# Minibinder mutations against a Woesearchaeota HEPN domain-containing protein

The target is a HEPN domain-containing protein from Candidatus Woesearchaeota.

Target sequence: MEEFHQALEDAHRSIRIADHLISVTYPMVGDKKLFISILRNIFNAFKCCVDALVFYDEKRGSPLSAGGRASFEERLSLFSINLTARYNISPAFAKLINEIREILLEHRKSPVEFVRHNRVIICSESYKLRVLSEAQLKEYIRRARELMQTIARCVT

Starting binder: MSREEEIEELREELVEVLIERFIAAGMDPEYARASARIVAEIYDDLEPAYDAGESASEIAERIFRGNR

Structure prediction before any mutation:
Amino acid sequence: MEEFHQALEDAHRSIRIADHLISVTYPMVGDKKLFISILRNIFNAFKCCVDALVFYDEKRGSPLSAGGRASFEERLSLFSINLTARYNISPAFAKLINEIREILLEHRKSPVEFVRHNRVIICSESYKLRVLSEAQLKEYIRRARELMQTIARCVT
Amino acid sequence: MSREEEIEELREELVEVLIERFIAAGMDPEYARASARIVAEIYDDLEPAYDAGESASEIAERIFRGNR
Repeated sequence: MEEFHQALEDAHRSIRIADHLISVTYPMVGDKKLFISILRNIFNAFKCCVDALVFYDEKRGSPLSAGGRASFEERLSLFSINLTARYNISPAFAKLINEIREILLEHRKSPVEFVRHNRVIICSESYKLRVLSEAQLKEYIRRARELMQTIARCVT
Repeated sequence: MSREEEIEELREELVEVLIERFIAAGMDPEYARASARIVAEIYDDLEPAYDAGESASEIAERIFRGNR
């Protein structure tokens, strides 16, 4: 199986797990600490989507290839600057991916979280607050599925 | 076996019980396994439950009541 096909399959799996966690598991157990785990699956879906398009573009012999040892940050930069335009993908996806990455980084650096009013609040090292809600997670899932489907059409 | 090892053994038992409970609730086995591992991982009260002598089944009942 080609690297970009595998990356798309991994994106699909991550989206399905995130969707099932928010739509089925969370209603059963009611634990809002699941929200961070759901967000991690959403981010992995986006990362796999970026990787799929990068791998596909490299396979086509693109002169803009990031190379096999490029970091995700470098692949995201290539995606944001070059590949969205080349494949007619909204640049808003790159902004969204960076937003999610920042939330997860803030949580990892300072994993202080509070549950208030059906929301998870993440306190950053700089005391900046980030808020996660069920509705926000569902919207992120919708956007990840949208990107995955767009890329699947590009690389078929 | 150390206390830490016994607590992690209880976590693995909890995963197995949660898988069974999720499947019984109609969840596809793949999703049940993923859900059970995540729910068991985030369960903050595992050490107190271990100290209280609770079984994995008792912990799972608490989780499904919606109490944390």

All structures and effects here are computed rather than measured, with each effect drawn from a comparison of predicted interfaces.

Candidate 1 has tyrosine in place of both Glu30 and Arg68 of the starting binder, the first parent. Glu30, in helix 2, forms a salt bridge with target Arg13, while the terminal Arg68 has no steady contact. The pair is predicted to be neutral and is not kept. Tyr30 lies against target Arg13 and Ile17, and Tyr68 against target Asp31, perhaps offsetting the loss of the salt bridge and of binder Ala34's contact with Ile17.

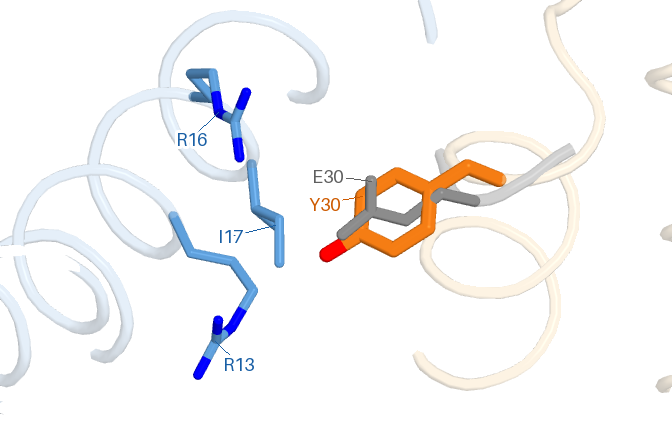
Tyrosine in place of Glu30 near target Arg13, Arg16 and Ile17, with the old side chain gray, the new one orange and target residues blue. In every panel, a dashed line is a polar contact in that particular model; the description keeps to bonds found in a majority of the models.

Candidate 2 puts leucine in place of Ile38, a helix 2 residue resting on target Leu21. Predicted affinity falls. Leu38 touches target Leu21 and Ser37, and binder Val39 reaches target Leu34, but binder Asp44 no longer packs against target Lys33. Moving the side chain's branch point outward may shift how the helix sits.

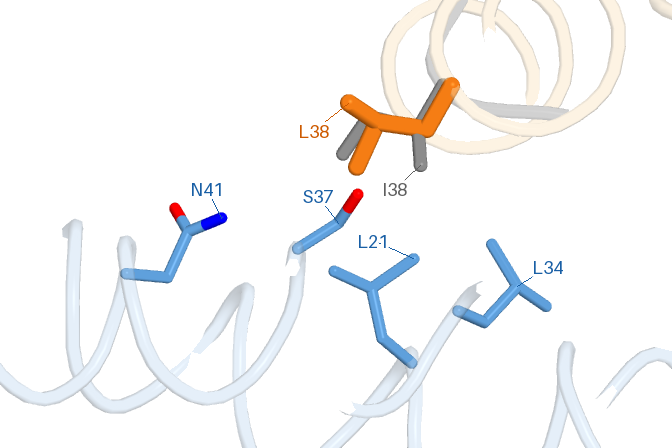
Leucine in place of Ile38, with target Leu21, Leu34, Ser37 and Asn41.

Candidate 3 has aspartate in place of Ile42, which packs against target Asp31, Lys33 and Leu34 from helix 2. It is predicted to bind worse. Asp42 instead makes a hydrogen bond to target Ser37 and a salt bridge with target Arg40, and binder Asp44 loses its packing on Lys33. The new polar bonds apparently cannot repay the lost nonpolar contact.

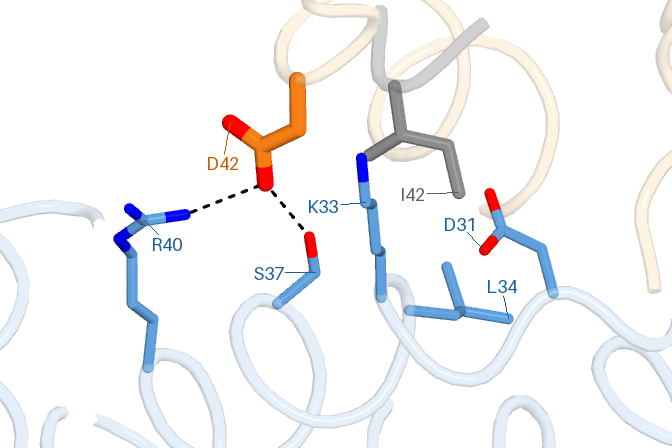
Aspartate in place of Ile42, with target Asp31, Lys33, Leu34, Ser37 and Arg40.

Candidate 4 combines alanine in place of Met27 with tyrosine in place of Asp44, both in loops. Met27 touches target His20 and Met28, and Asp44 forms a salt bridge with target Lys33. Predicted affinity is far lower. Ala27 retains only His20, Tyr44 finds no lasting partner, and contacts shift elsewhere, with binder Ser35 losing its packing on target Thr25. Either mutation, or both, could be responsible.

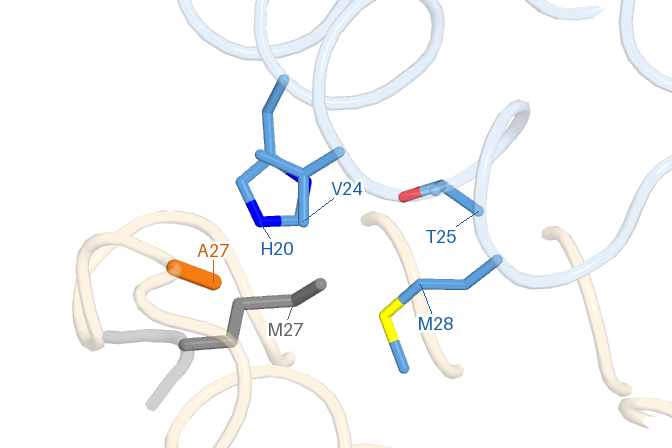
Alanine in place of Met27, with target His20, Val24, Thr25 and Met28.

Candidate 5 carries tryptophan in place of Phe22, whose ring extends from helix 1 to target Thr25, Met28 and Val29. The mutation is predicted to be deleterious. Trp22 keeps Met28 and Val29 but loses Thr25, suggesting that the larger ring fits this largely nonpolar patch less closely.

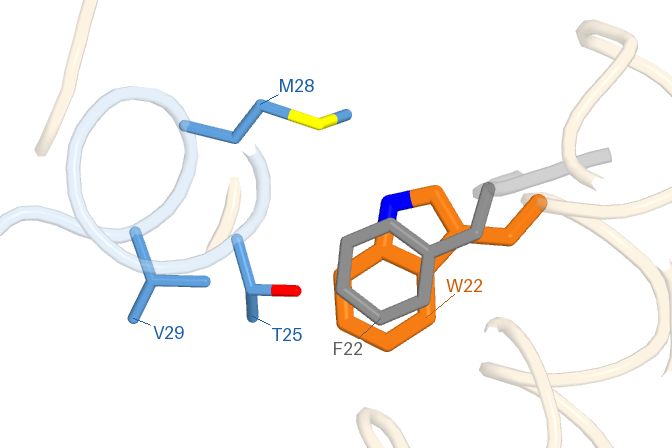
Tryptophan in place of Phe22, with target Thr25, Met28 and Val29.

Candidate 6 places arginine in place of Ala34, a small helix 2 residue touching target Ile17. Predicted affinity falls. Arg34 still touches Ile17, but binder Tyr31 loses contact with target Arg16. A long, positive side chain may crowd this spot or be repelled by the target's nearby arginines.

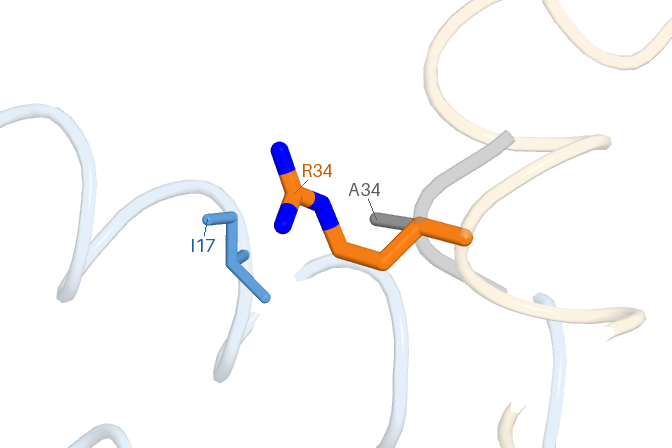
Arginine in place of Ala34, with target Ile17.

Candidate 7 has glutamate in place of Tyr31, a helix 2 residue lying against target Arg16 and His20. It is predicted to bind far worse. The binder cannot be placed reliably on the target, so new contacts are unknown. A negative charge might seem to suit Arg16, but the flat aromatic surface probably matters more.

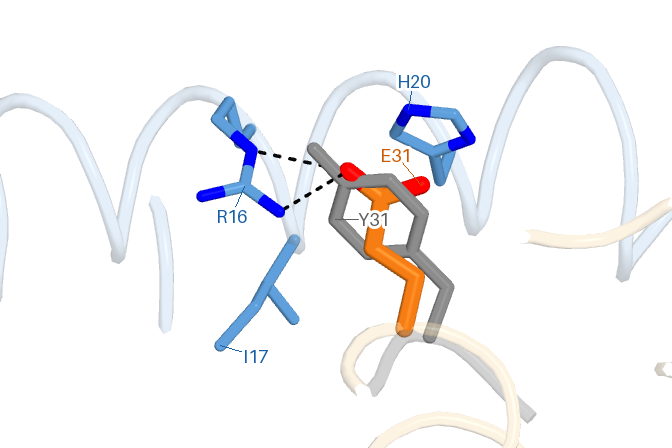
Glutamate in place of Tyr31, with target Arg16, Ile17 and His20.

Candidate 8 pairs lysine in place of Phe64 with leucine in place of Arg68. Phe64, in helix 4, grazes target Met28, and Arg68 has no regular partner. Together the mutations are predicted to be deleterious. Neither new residue holds a contact. A charge at position 64 might disturb a nonpolar edge, but the contacts say little and the two effects cannot be separated.

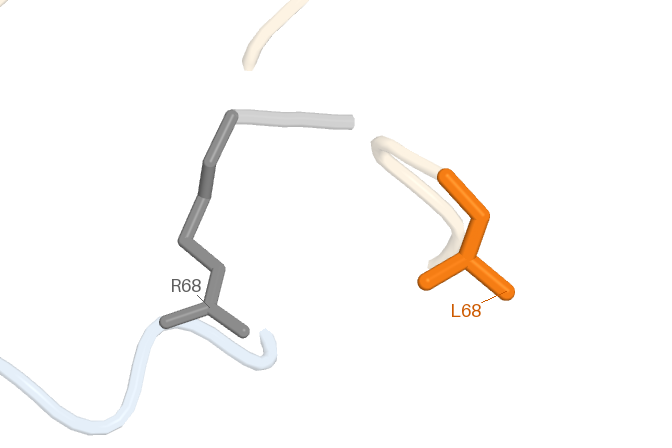
Leucine in place of Arg68, with the old binder overlaid on the new pose and no target residue near enough to draw.

Candidate 9 has leucine in place of Phe64, which brushes target Met28, and tyrosine in place of the unengaged Arg68. Predicted affinity is about the same, and the parent stays. Leu64 brushes Met28 too, while Tyr68 makes no steady contact this time. Leucine seems an adequate substitute at this nonpolar edge.

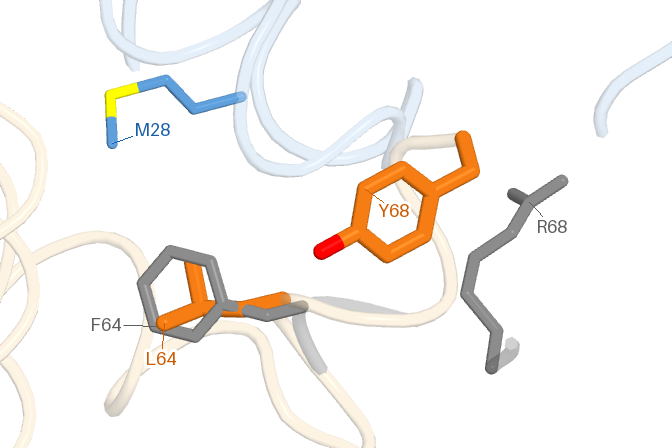
Leucine in place of Phe64 and tyrosine in place of Arg68, with target Met28 and the old binder overlaid on the new pose.

Candidate 10 puts arginine in place of Ala25, which touches target Met28 from helix 1. It is predicted to bind better and becomes the parent. Arg25 also packs against Met28, with no new salt bridge. Its long aliphatic stem may cover more of the methionine, though the contacts alone do not explain the gain.

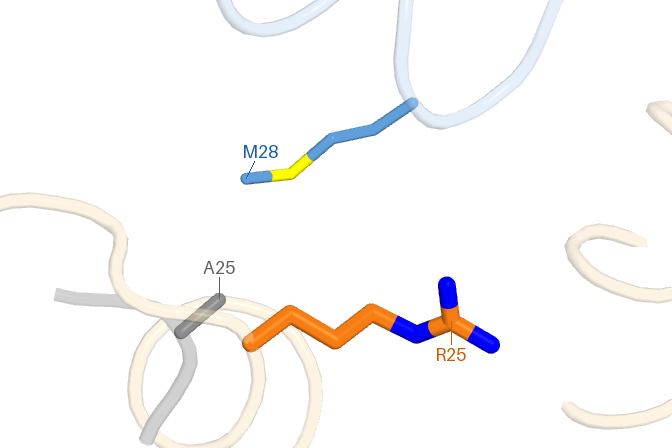
Arginine in place of Ala25, with target Met28.

Candidate 11 has lysine in place of Met27, which in the new parent nestles against target His20, Thr25 and Met28. Predicted affinity falls sharply. No dependable binding arrangement emerges. Lysine is similar in length to methionine, so the likely trouble is a charge in a site that prefers nonpolar bulk, a reading also consistent with candidate 4.

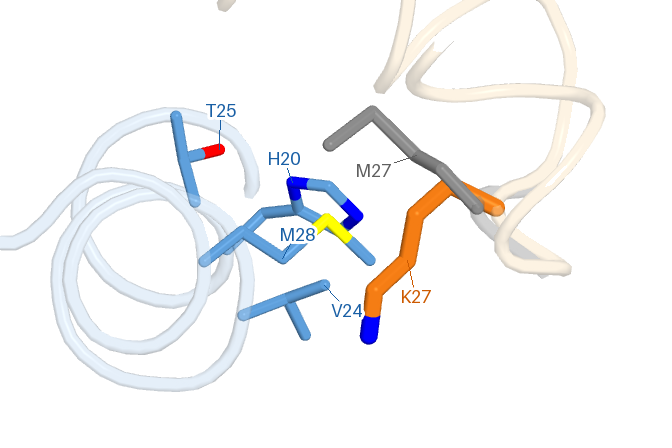
Lysine in place of Met27, overlaid on the parent's pose, with target His20, Val24, Thr25 and Met28.

Candidate 12 carries phenylalanine in place of Glu30, whose salt bridge in this parent is with target Arg16. The mutation is predicted to be neutral and is left behind. Phe30 packs against target Arg13 and Ile17, and binder Tyr31 gains a hydrogen bond to Arg16. As in candidate 1, aromatic packing seems a roughly even trade for the charge pair.

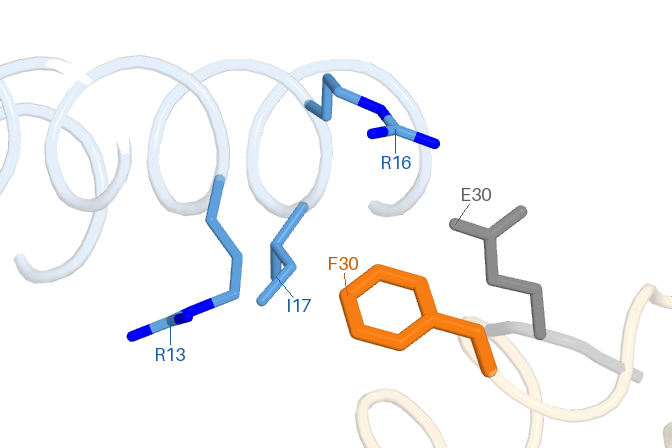
Phenylalanine in place of Glu30, with target Arg13, Arg16 and Ile17.

Candidate 13 combines threonine in place of Ile38, which rests on target Leu21, with glutamine in place of Arg68, which now grazes target Pro27. Predicted affinity rises, and both mutations join Arg25 in the parent. Thr38 touches target Leu34 as well as Leu21, while Gln68 only brushes target Met28. Unlike leucine, threonine keeps isoleucine's branching near the backbone, and its smaller size may allow a closer fit. Neither mutation is tested alone, so the credit belongs to the pair.

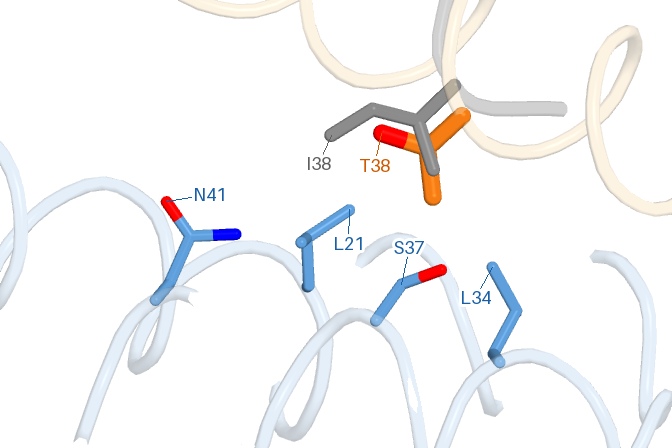
Threonine in place of Ile38, with target Leu21, Leu34, Ser37 and Asn41.

Candidate 14 has valine in place of Ile42, which contacts target Asp31, Lys33 and Leu34. Predicted affinity is essentially unchanged, and the parent keeps isoleucine. Val42 loses Asp31 but holds Lys33 and Leu34, and binder Val39 also reaches Leu34. Set beside the aspartate in candidate 3, this suggests that nonpolar character matters more here than exact length.

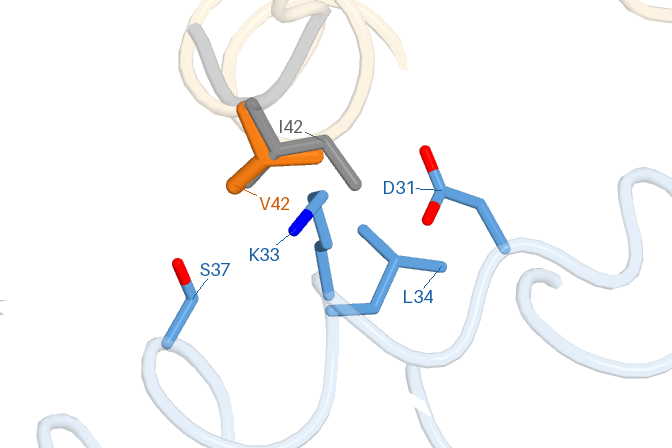
Valine in place of Ile42, with target Asp31, Lys33, Leu34 and Ser37.

Candidate 15 puts tryptophan in place of Tyr31, still lying against target Arg16 and His20. It is predicted to bind worse. Trp31 keeps both partners and adds target Ile17, so lost contacts do not account for the drop. Given the glutamate result, the site may favor a ring of tyrosine's particular size and shape.

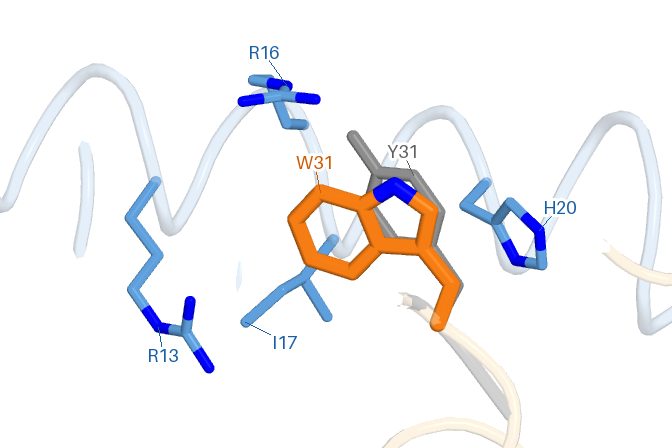
Tryptophan in place of Tyr31, with target Arg13, Arg16, Ile17 and His20.

Candidate 16 has leucine in place of Phe64, which in this parent packs against target Val29. The mutation is predicted to be neutral and is not adopted. Leu64 settles on target Met28 instead, and binder Phe22 loses target Thr25. Either nonpolar side chain appears to serve, in line with candidate 9.

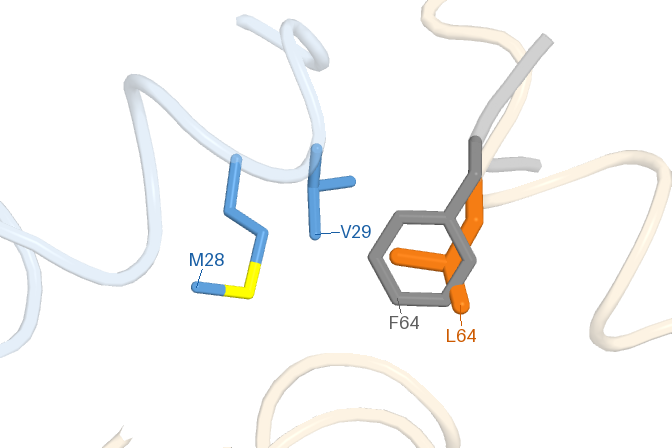
Leucine in place of Phe64, with target Met28 and Val29.

Candidate 17 carries glutamine in place of Glu58, a helix 4 residue with no steady target contact. Predicted affinity holds level, and the parent is retained. Gln58 also stays clear of the target, which probably explains why removing the charge matters little.

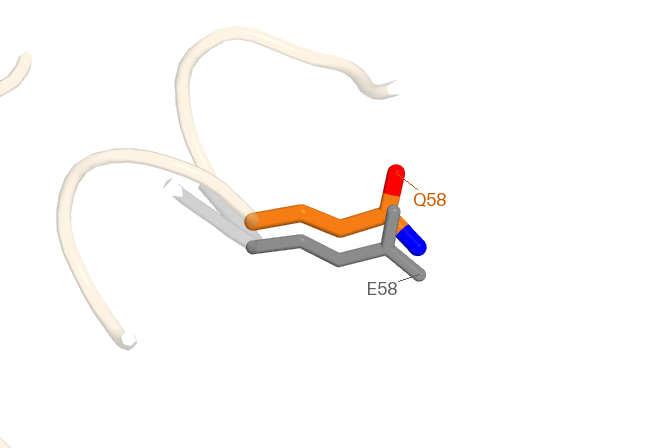
Glutamine in place of Glu58, with no target residue close enough to show.

The best design is candidate 13, with arginine in place of Ala25, threonine in place of Ile38 and glutamine in place of Arg68. It is predicted to bind far better than the starting binder, and its interface is modelled with confidence.

Final binder: MSREEEIEELREELVEVLIERFIARGMDPEYARASARTVAEIYDDLEPAYDAGESASEIAERIFRGNQ

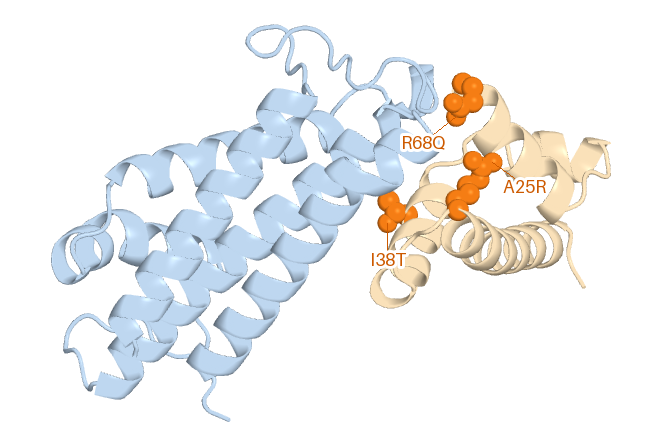
The final complex, with the target pale blue, the binder pale orange and side chains that differ from the start as orange spheres.

The predictions favor a binder that covers the target's Thr25, Met28 and Val29 with nonpolar surface. Binder Phe22 and Met27 supply it, helped by the stem of Arg25 and by phenylalanine or leucine at position 64. Along helix 2, they favor tyrosine at 31 against target Arg16 and His20, alanine over arginine at 34, and isoleucine or valine at 42 against target Lys33 and Leu34. At 38, facing target Leu21, they lean toward a compact side chain branched near the backbone, though threonine's gain comes together with Gln68. Position 30 accepts glutamate or an aromatic ring.

The final model also has binder Ser35 hydrogen bonded to target Thr25, Asp44 paired with target Lys33, Ile63 against target Val29, and Asn67 hydrogen bonded to the backbone of target Pro27, Met28 and Gly30, although none of these is tested alone. The predictions disfavor lysine at 27, acidic residues at 31 and 42, tryptophan at 22 and 31, and leucine at 38, even where the substitution adds contacts.